Redesigning a minibinder for a galactose-binding like protein

The target is a galactose-binding like protein from Calocera.

Target sequence: MTSLLDTSSPVIKASSTLDRASHRKNIIDRNTDTCWASANGSPQWVSFTLPKPALLKSVSLTFQGGFVATEVIISTSATSSNSKPVATIYPQDNNFRQTFKIEGDDVRIEGAVRLEFPKSSDFFGRVVLYDLDLLGDWVGDNGDATES

Starting binder: SREERKREYEEQLRKLIKEIEEVEEKILELLKKGKGRSEEARRYRKQLKDLRESYAMVEELAAQ

Predicted complex (target, then binder):
Amino acid sequence: MTSLLDTSSPVIKASSTLDRASHRKNIIDRNTDTCWASANGSPQWVSFTLPKPALLKSVSLTFQGGFVATEVIISTSATSSNSKPVATIYPQDNNFRQTFKIEGDDVRIEGAVRLEFPKSSDFFGRVVLYDLDLLGDWVGDNGDATES
Amino acid sequence: SREERKREYEEQLRKLIKEIEEVEEKILELLKKGKGRSEEARRYRKQLKDLRESYAMVEELAAQ
């Protein structure tokens, strides 16, 4: 099991950005002092483009308490507008790192992986994320004698 | 009257939402200074939680 985001340096997209200091790249820079913050409105979302397919095992998120996505809808889209549901998780409104195990065996993700935030603990819909990770296994790394 | 009680609850909700907004803005100000995880921000987050619980309670009463 590995970080699919640390091992791929994905293209990151987000629905909005509150200001320049709260840029979307801060979500995966693993710096506890930087974050992404969205503008007002609902829904908010982030997306990561993976270079190859993976089996998703868990999702880890660290929010700023008071600006937590209390519902997170995860979907995957290989190459087109066809999205496929993966999971829905319900983070608690706190500052702690929260890890959610993905139900089911061999849950496949590929292409654009989108996390949608239809609700926030903020009355104006804002979301503040210090860190997000997708934990799992790359498809095709089994049986390989050397890691790439 | 029923209408008078509803207006009183709505006034309470408006006051609570303003207090919530003020606390949220204090947290965002701390976040801009890299202090979003500080003890000061944690105290505002606790205050925010209490205010939001009060808002939910009054909102439920207003719906009766």

All structures and binding effects described here come from computation rather than measurement.

The first trial makes the change R37F in the loop between the binder's helices, where the arginine rests against the target's Y130. This is predicted to boost binding, and the design becomes the current lead. The phenylalanine keeps that contact and also reaches the target's T62 and N95, while binder R45 gains a hydrogen bond to that same asparagine. A flat ring probably covers this patch better than a flexible, charged chain.

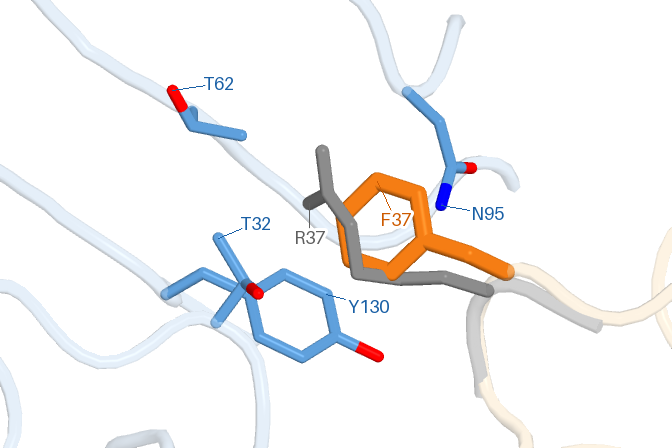
R37F near target T32, T62, N95 and Y130, with the old side chain in gray, the new one in orange and the target's residues in blue. These views use one predicted model apiece and draw its polar contacts as dashes; the text counts only contacts that most of the models share.

The next trial pairs E24V with F37T. In the binder's first helix, E24 touches target F67 and forms a salt bridge with target R126, though it lies near the target's negatively charged D122. Binder F37 covers the patch just described. The pair is computed to be unfavorable. Valine keeps only the F67 contact, threonine merely grazes the target, and hydrogen bonds to target Q64 and G66 disappear elsewhere. Either smaller side chain could be responsible.

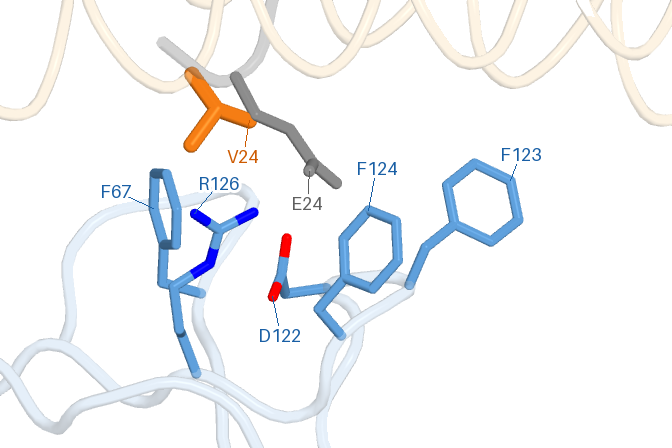
E24V with target F67, D122, F123, F124 and R126.

Y55A trims a tyrosine in the binder's second helix that leans on target F123. The modelled interface deteriorates, so the tyrosine stays. Alanine makes no lasting contact, probably because a methyl group cannot span the gap to the target's ring.

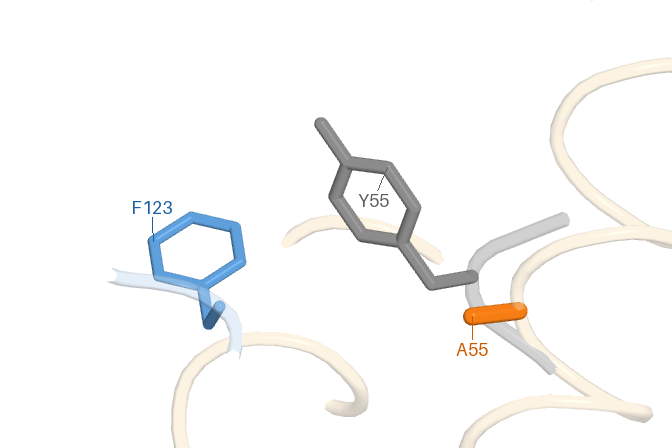
Y55A beside target F123.

Back in the first helix, E25A replaces a glutamate that forms a salt bridge with target R126. The change is predicted to be tolerated, with no clear gain, and is not carried forward. The bridge goes, as does binder G36's hydrogen bond to target Q64, while binder F37 picks up target T32. The bridge seems to be worth little, as is common when water competes for the charges.

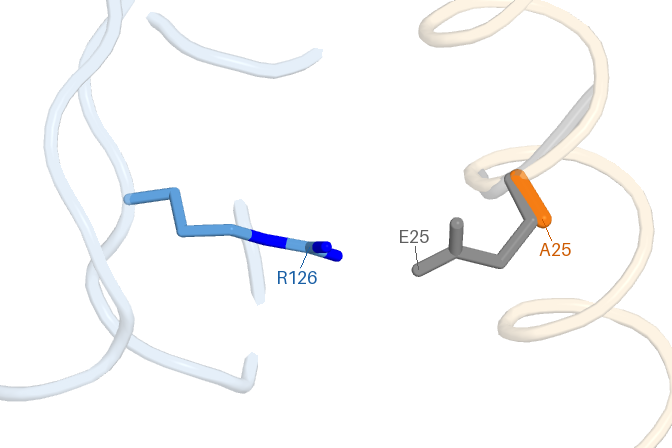
E25A beside target R126.

K32M swaps out a first-helix lysine that pairs with the target's D19. This is predicted to diminish binding, and the current lead stands. Methionine settles against target L18 instead, a nonpolar contact that apparently does not repay the lost charge pair. Salt bridges on the same helix need not be equally valuable.

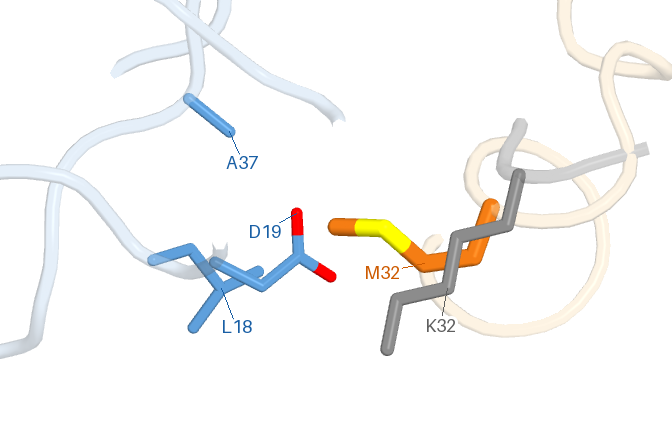
K32M with target L18, D19 and A37.

I17V shortens a first-helix side chain that touches target F123. The computed effect is roughly neutral, and the current lead keeps its isoleucine. Valine still reaches the same ring, which suggests that the extra carbon contributes little.

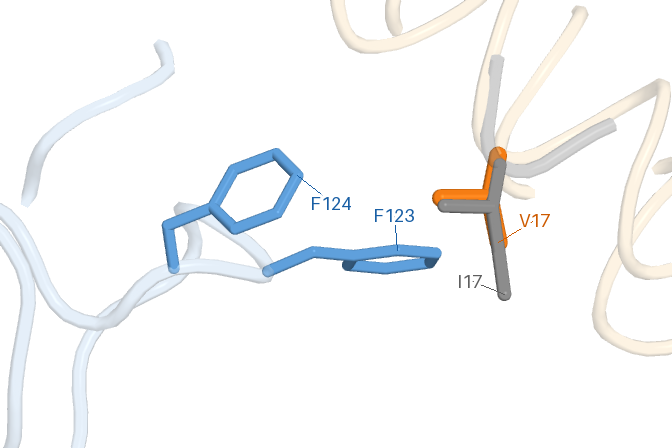
I17V near target F123 and F124.

Further along that helix, I27N replaces an isoleucine nestled against target Q64 and F67. The change is predicted to destabilize the complex severely and is dropped. The binder can no longer be placed reliably on the target, so there are no new contacts to interpret. One plausible cause is that asparagine brings a polar amide where the target's ring prefers a hydrocarbon neighbor.

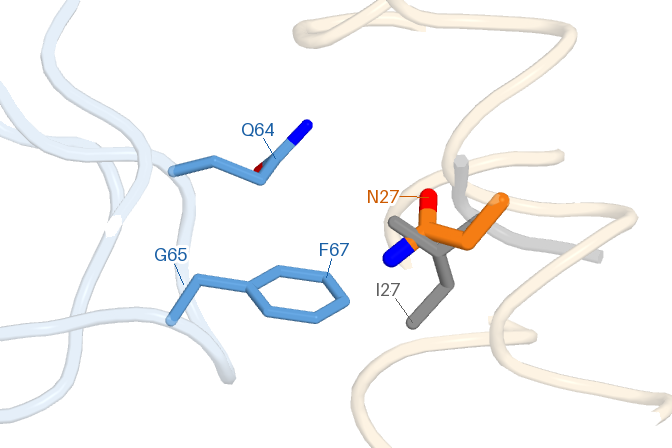
I27N with target Q64, G65 and F67.

F37I revisits the binder's loop, where the ring lies across target T62, N95 and Y130. It is predicted to be highly damaging, and phenylalanine stays. Again the bound arrangement is too uncertain to read. Hydrophobicity alone seems insufficient here, perhaps because a branched side chain cannot offer a broad, flat face.

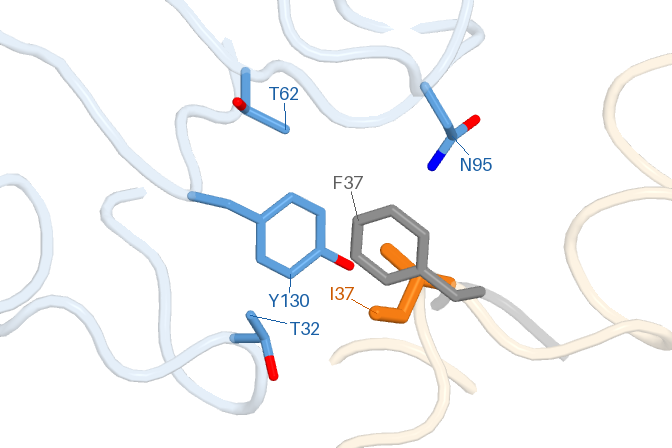
F37I with target T32, T62, N95 and Y130.

In the second helix, R52K changes an arginine that forms salt bridges with target D93 and D122 and hydrogen bonds with the target's backbone at G66 and S121. The modelled interface improves, making this the current lead. Lysine keeps the S121 bond and lies against target F123, but gives up the arginine's other contacts, and binder L31 and G36 lose hold of target Q64. Its slimmer chain may fit better beside the ring, although the contacts do not clearly explain the gain.

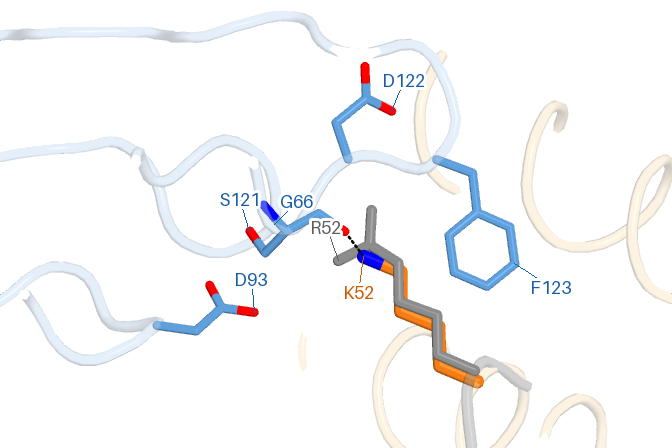
R52K among target G66, D93, S121, D122 and F123.

The following trial combines I17P, E21D and F37L. In the current lead, I17 only brushes target F123 and F124, E21 rests on target F124, and F37 covers target T62, N95 and Y130. The combination is computed to be strongly unfavorable and is discarded. Proline touches F123 and aspartate keeps F124, while leucine holds N95 and Y130 but loses T62. Proline tends to disrupt helices, aspartate suits them less than glutamate does, and leucine lacks a ring, so any of the three might contribute.

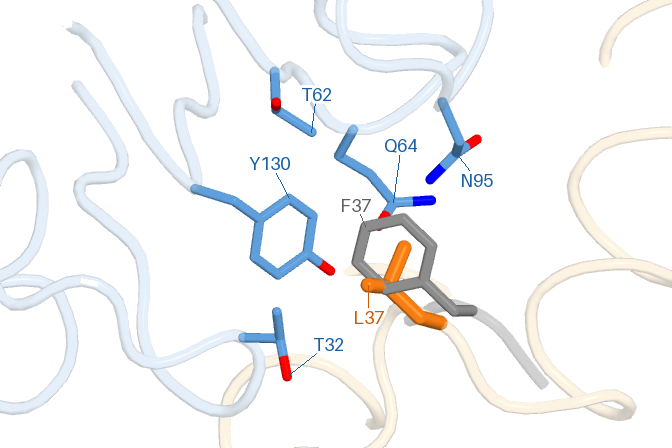
F37L with target T32, T62, Q64, N95 and Y130.

L28F enlarges a first-helix leucine that sits against target F67. This is predicted to destabilize the complex, so leucine remains. The new ring keeps F67 and also reaches the target's L18, R126 and V128, while binder E25 loses its salt bridge. Since that bridge looked dispensable earlier, crowding may be the better explanation. Touching more of the target does not guarantee a better fit.

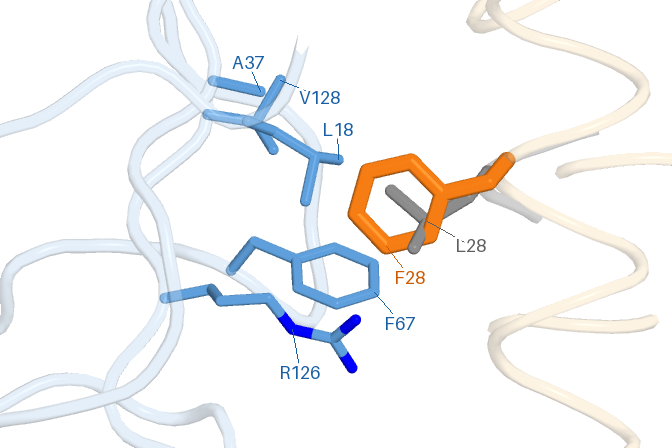
L28F among target L18, A37, F67, R126 and V128.

Next come E21A and L31V, both in the first helix, where the glutamate touches target F124 and the leucine touches target V128. Together they are predicted to boost binding greatly, and both enter the current lead. Alanine still meets F124, valine contacts target Q64 instead of V128, and the backbone of binder G36 regains its hydrogen bond to that glutamine. Smaller side chains may let the helix seat more comfortably, but neither change can be credited alone.

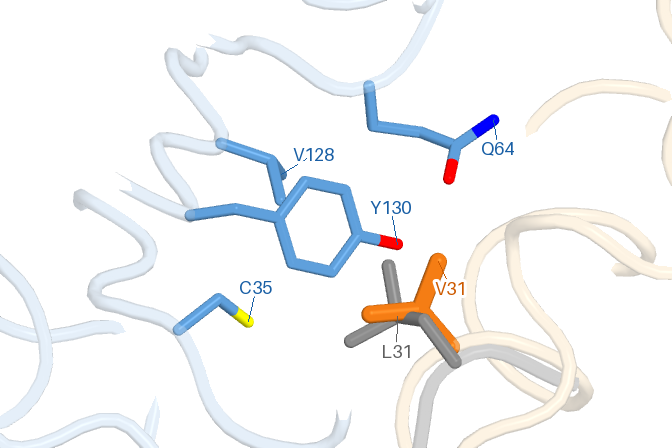
L31V with target C35, Q64, V128 and Y130.

Another trial brings A21R, E24M and I27M to the same helix. Binder A21 touches target F124, and binder I27 touches target Q64 and F67. Between them, E24 lies against the target's F67 and D122, pairs with its R126 and hydrogen bonds to its F123 backbone. The modelled interface deteriorates sharply, and none of the changes is kept. The new side chains keep much the same packing partners, but position 24 loses its polar bonds and binder R45 no longer rests on target N95. Those losses, extra bulk at 21 or a floppier chain at 27 could each be involved.

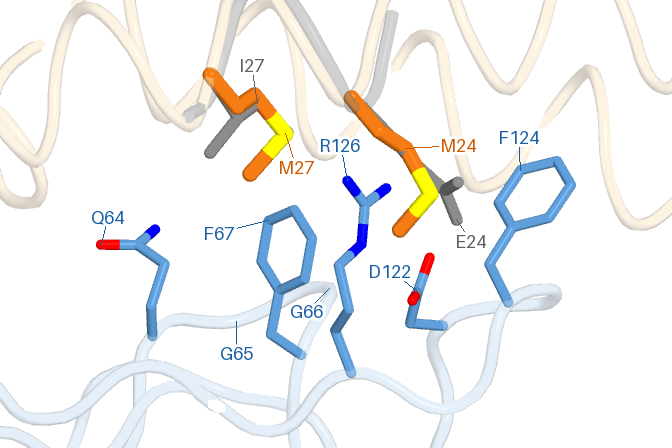
E24M and I27M near target Q64, F67, D122, F124 and R126.

R5S, K18E and E24R are then tried together. Binder R5 and K18, also in the first helix, have no persistent contact with the target, while E24 still sits by target D122 and R126. The set is predicted to be advantageous and becomes the current lead. S5 and E18 stay clear of the interface. R24 forms a salt bridge with target D122, hydrogen bonds to target N40 and lies along target F67 and F124. These gains plausibly outweigh its nearness to the target's positive R126 and the loss of binder E25's bridge, though the other two changes may also contribute.

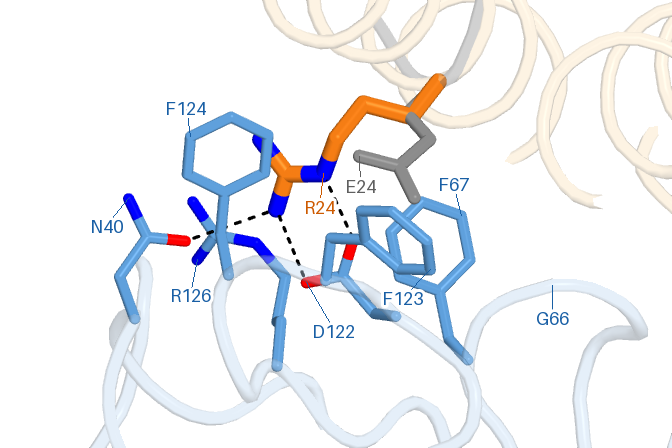
E24R among target N40, F67, D122, F124 and R126.

Y55K puts a lysine in place of the second-helix tyrosine that contacts target F123. The change is predicted to diminish binding and is left behind. Lysine finds no stable partner, and contacts shift elsewhere: binder E25 and R45 gain some, but binder I20 and A21 come away from target F123 and F124. Taken with Y55A, this suggests that the ring matters and length alone cannot replace it.

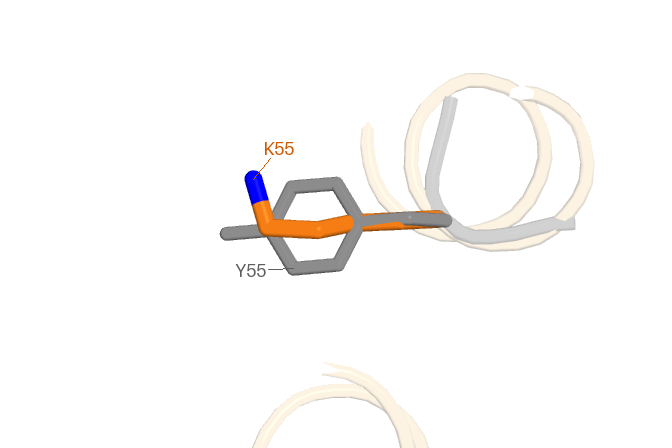
Y55K with the old binder laid onto the new pose, and no target residue near enough to draw.

G36E adds a side chain to the loop glycine whose backbone hydrogen bonds to target Q64 and N95. It is computed to be very unfavorable, so glycine stays. The glutamate touches target Y130 but lands near the negative charge of target D33. The backbone bonds vanish, and binder F37 loses target T62 and Y130. Charge repulsion may be to blame, or the loop may need a shape that glycine adopts most easily.

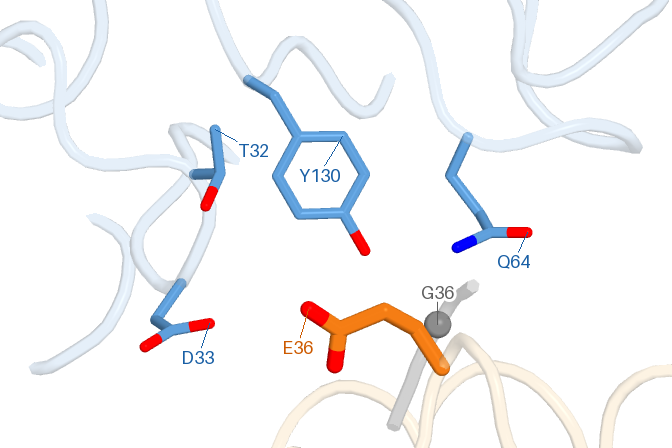
G36E with target T32, D33, Q64 and Y130.

The best design overall carries R5S, K18E, E21A, E24R, L31V, R37F and R52K. It is predicted to bind far better than the starting binder, and its interface is modelled with confidence.

Final binder: SREESKREYEEQLRKLIEEIAEVREKILELVKKGKGFSEEARRYRKQLKDLKESYAMVEELAAQ

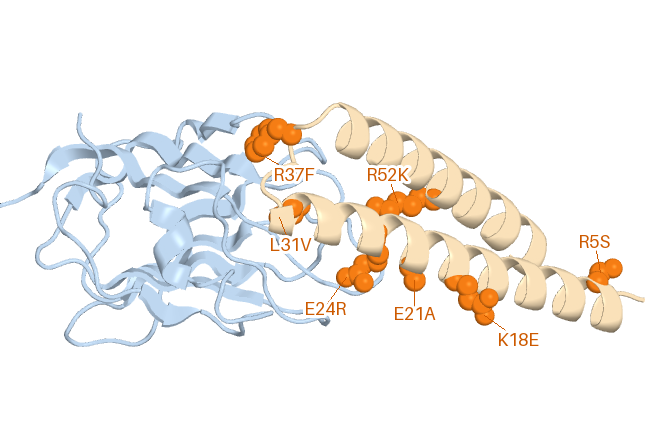
The whole final complex, with the target in pale blue, the binder in pale orange and side chains that differ from the start as orange spheres.

For this target, the predictions favor a binder loop with glycine at 36, bonding through its backbone to target Q64 and N95, and phenylalanine at 37, covering target T62, N95 and Y130. Along the first helix they favor moderately sized nonpolar side chains, with I27 against target Q64 and F67 and leucine at 28, plus a positive K32 facing target D19. Small residues at 21 and 31 and an arginine at 24 facing target D122 are also favored, though only tested in combinations. The binder's I20, K52 and aromatic Y55 complete the interface around target F123.

The predictions argue against a polar residue at binder position 27, a bulky ring at 28, removing the charge at 32, glutamate at 36, and giving up the ring at either 37 or 55.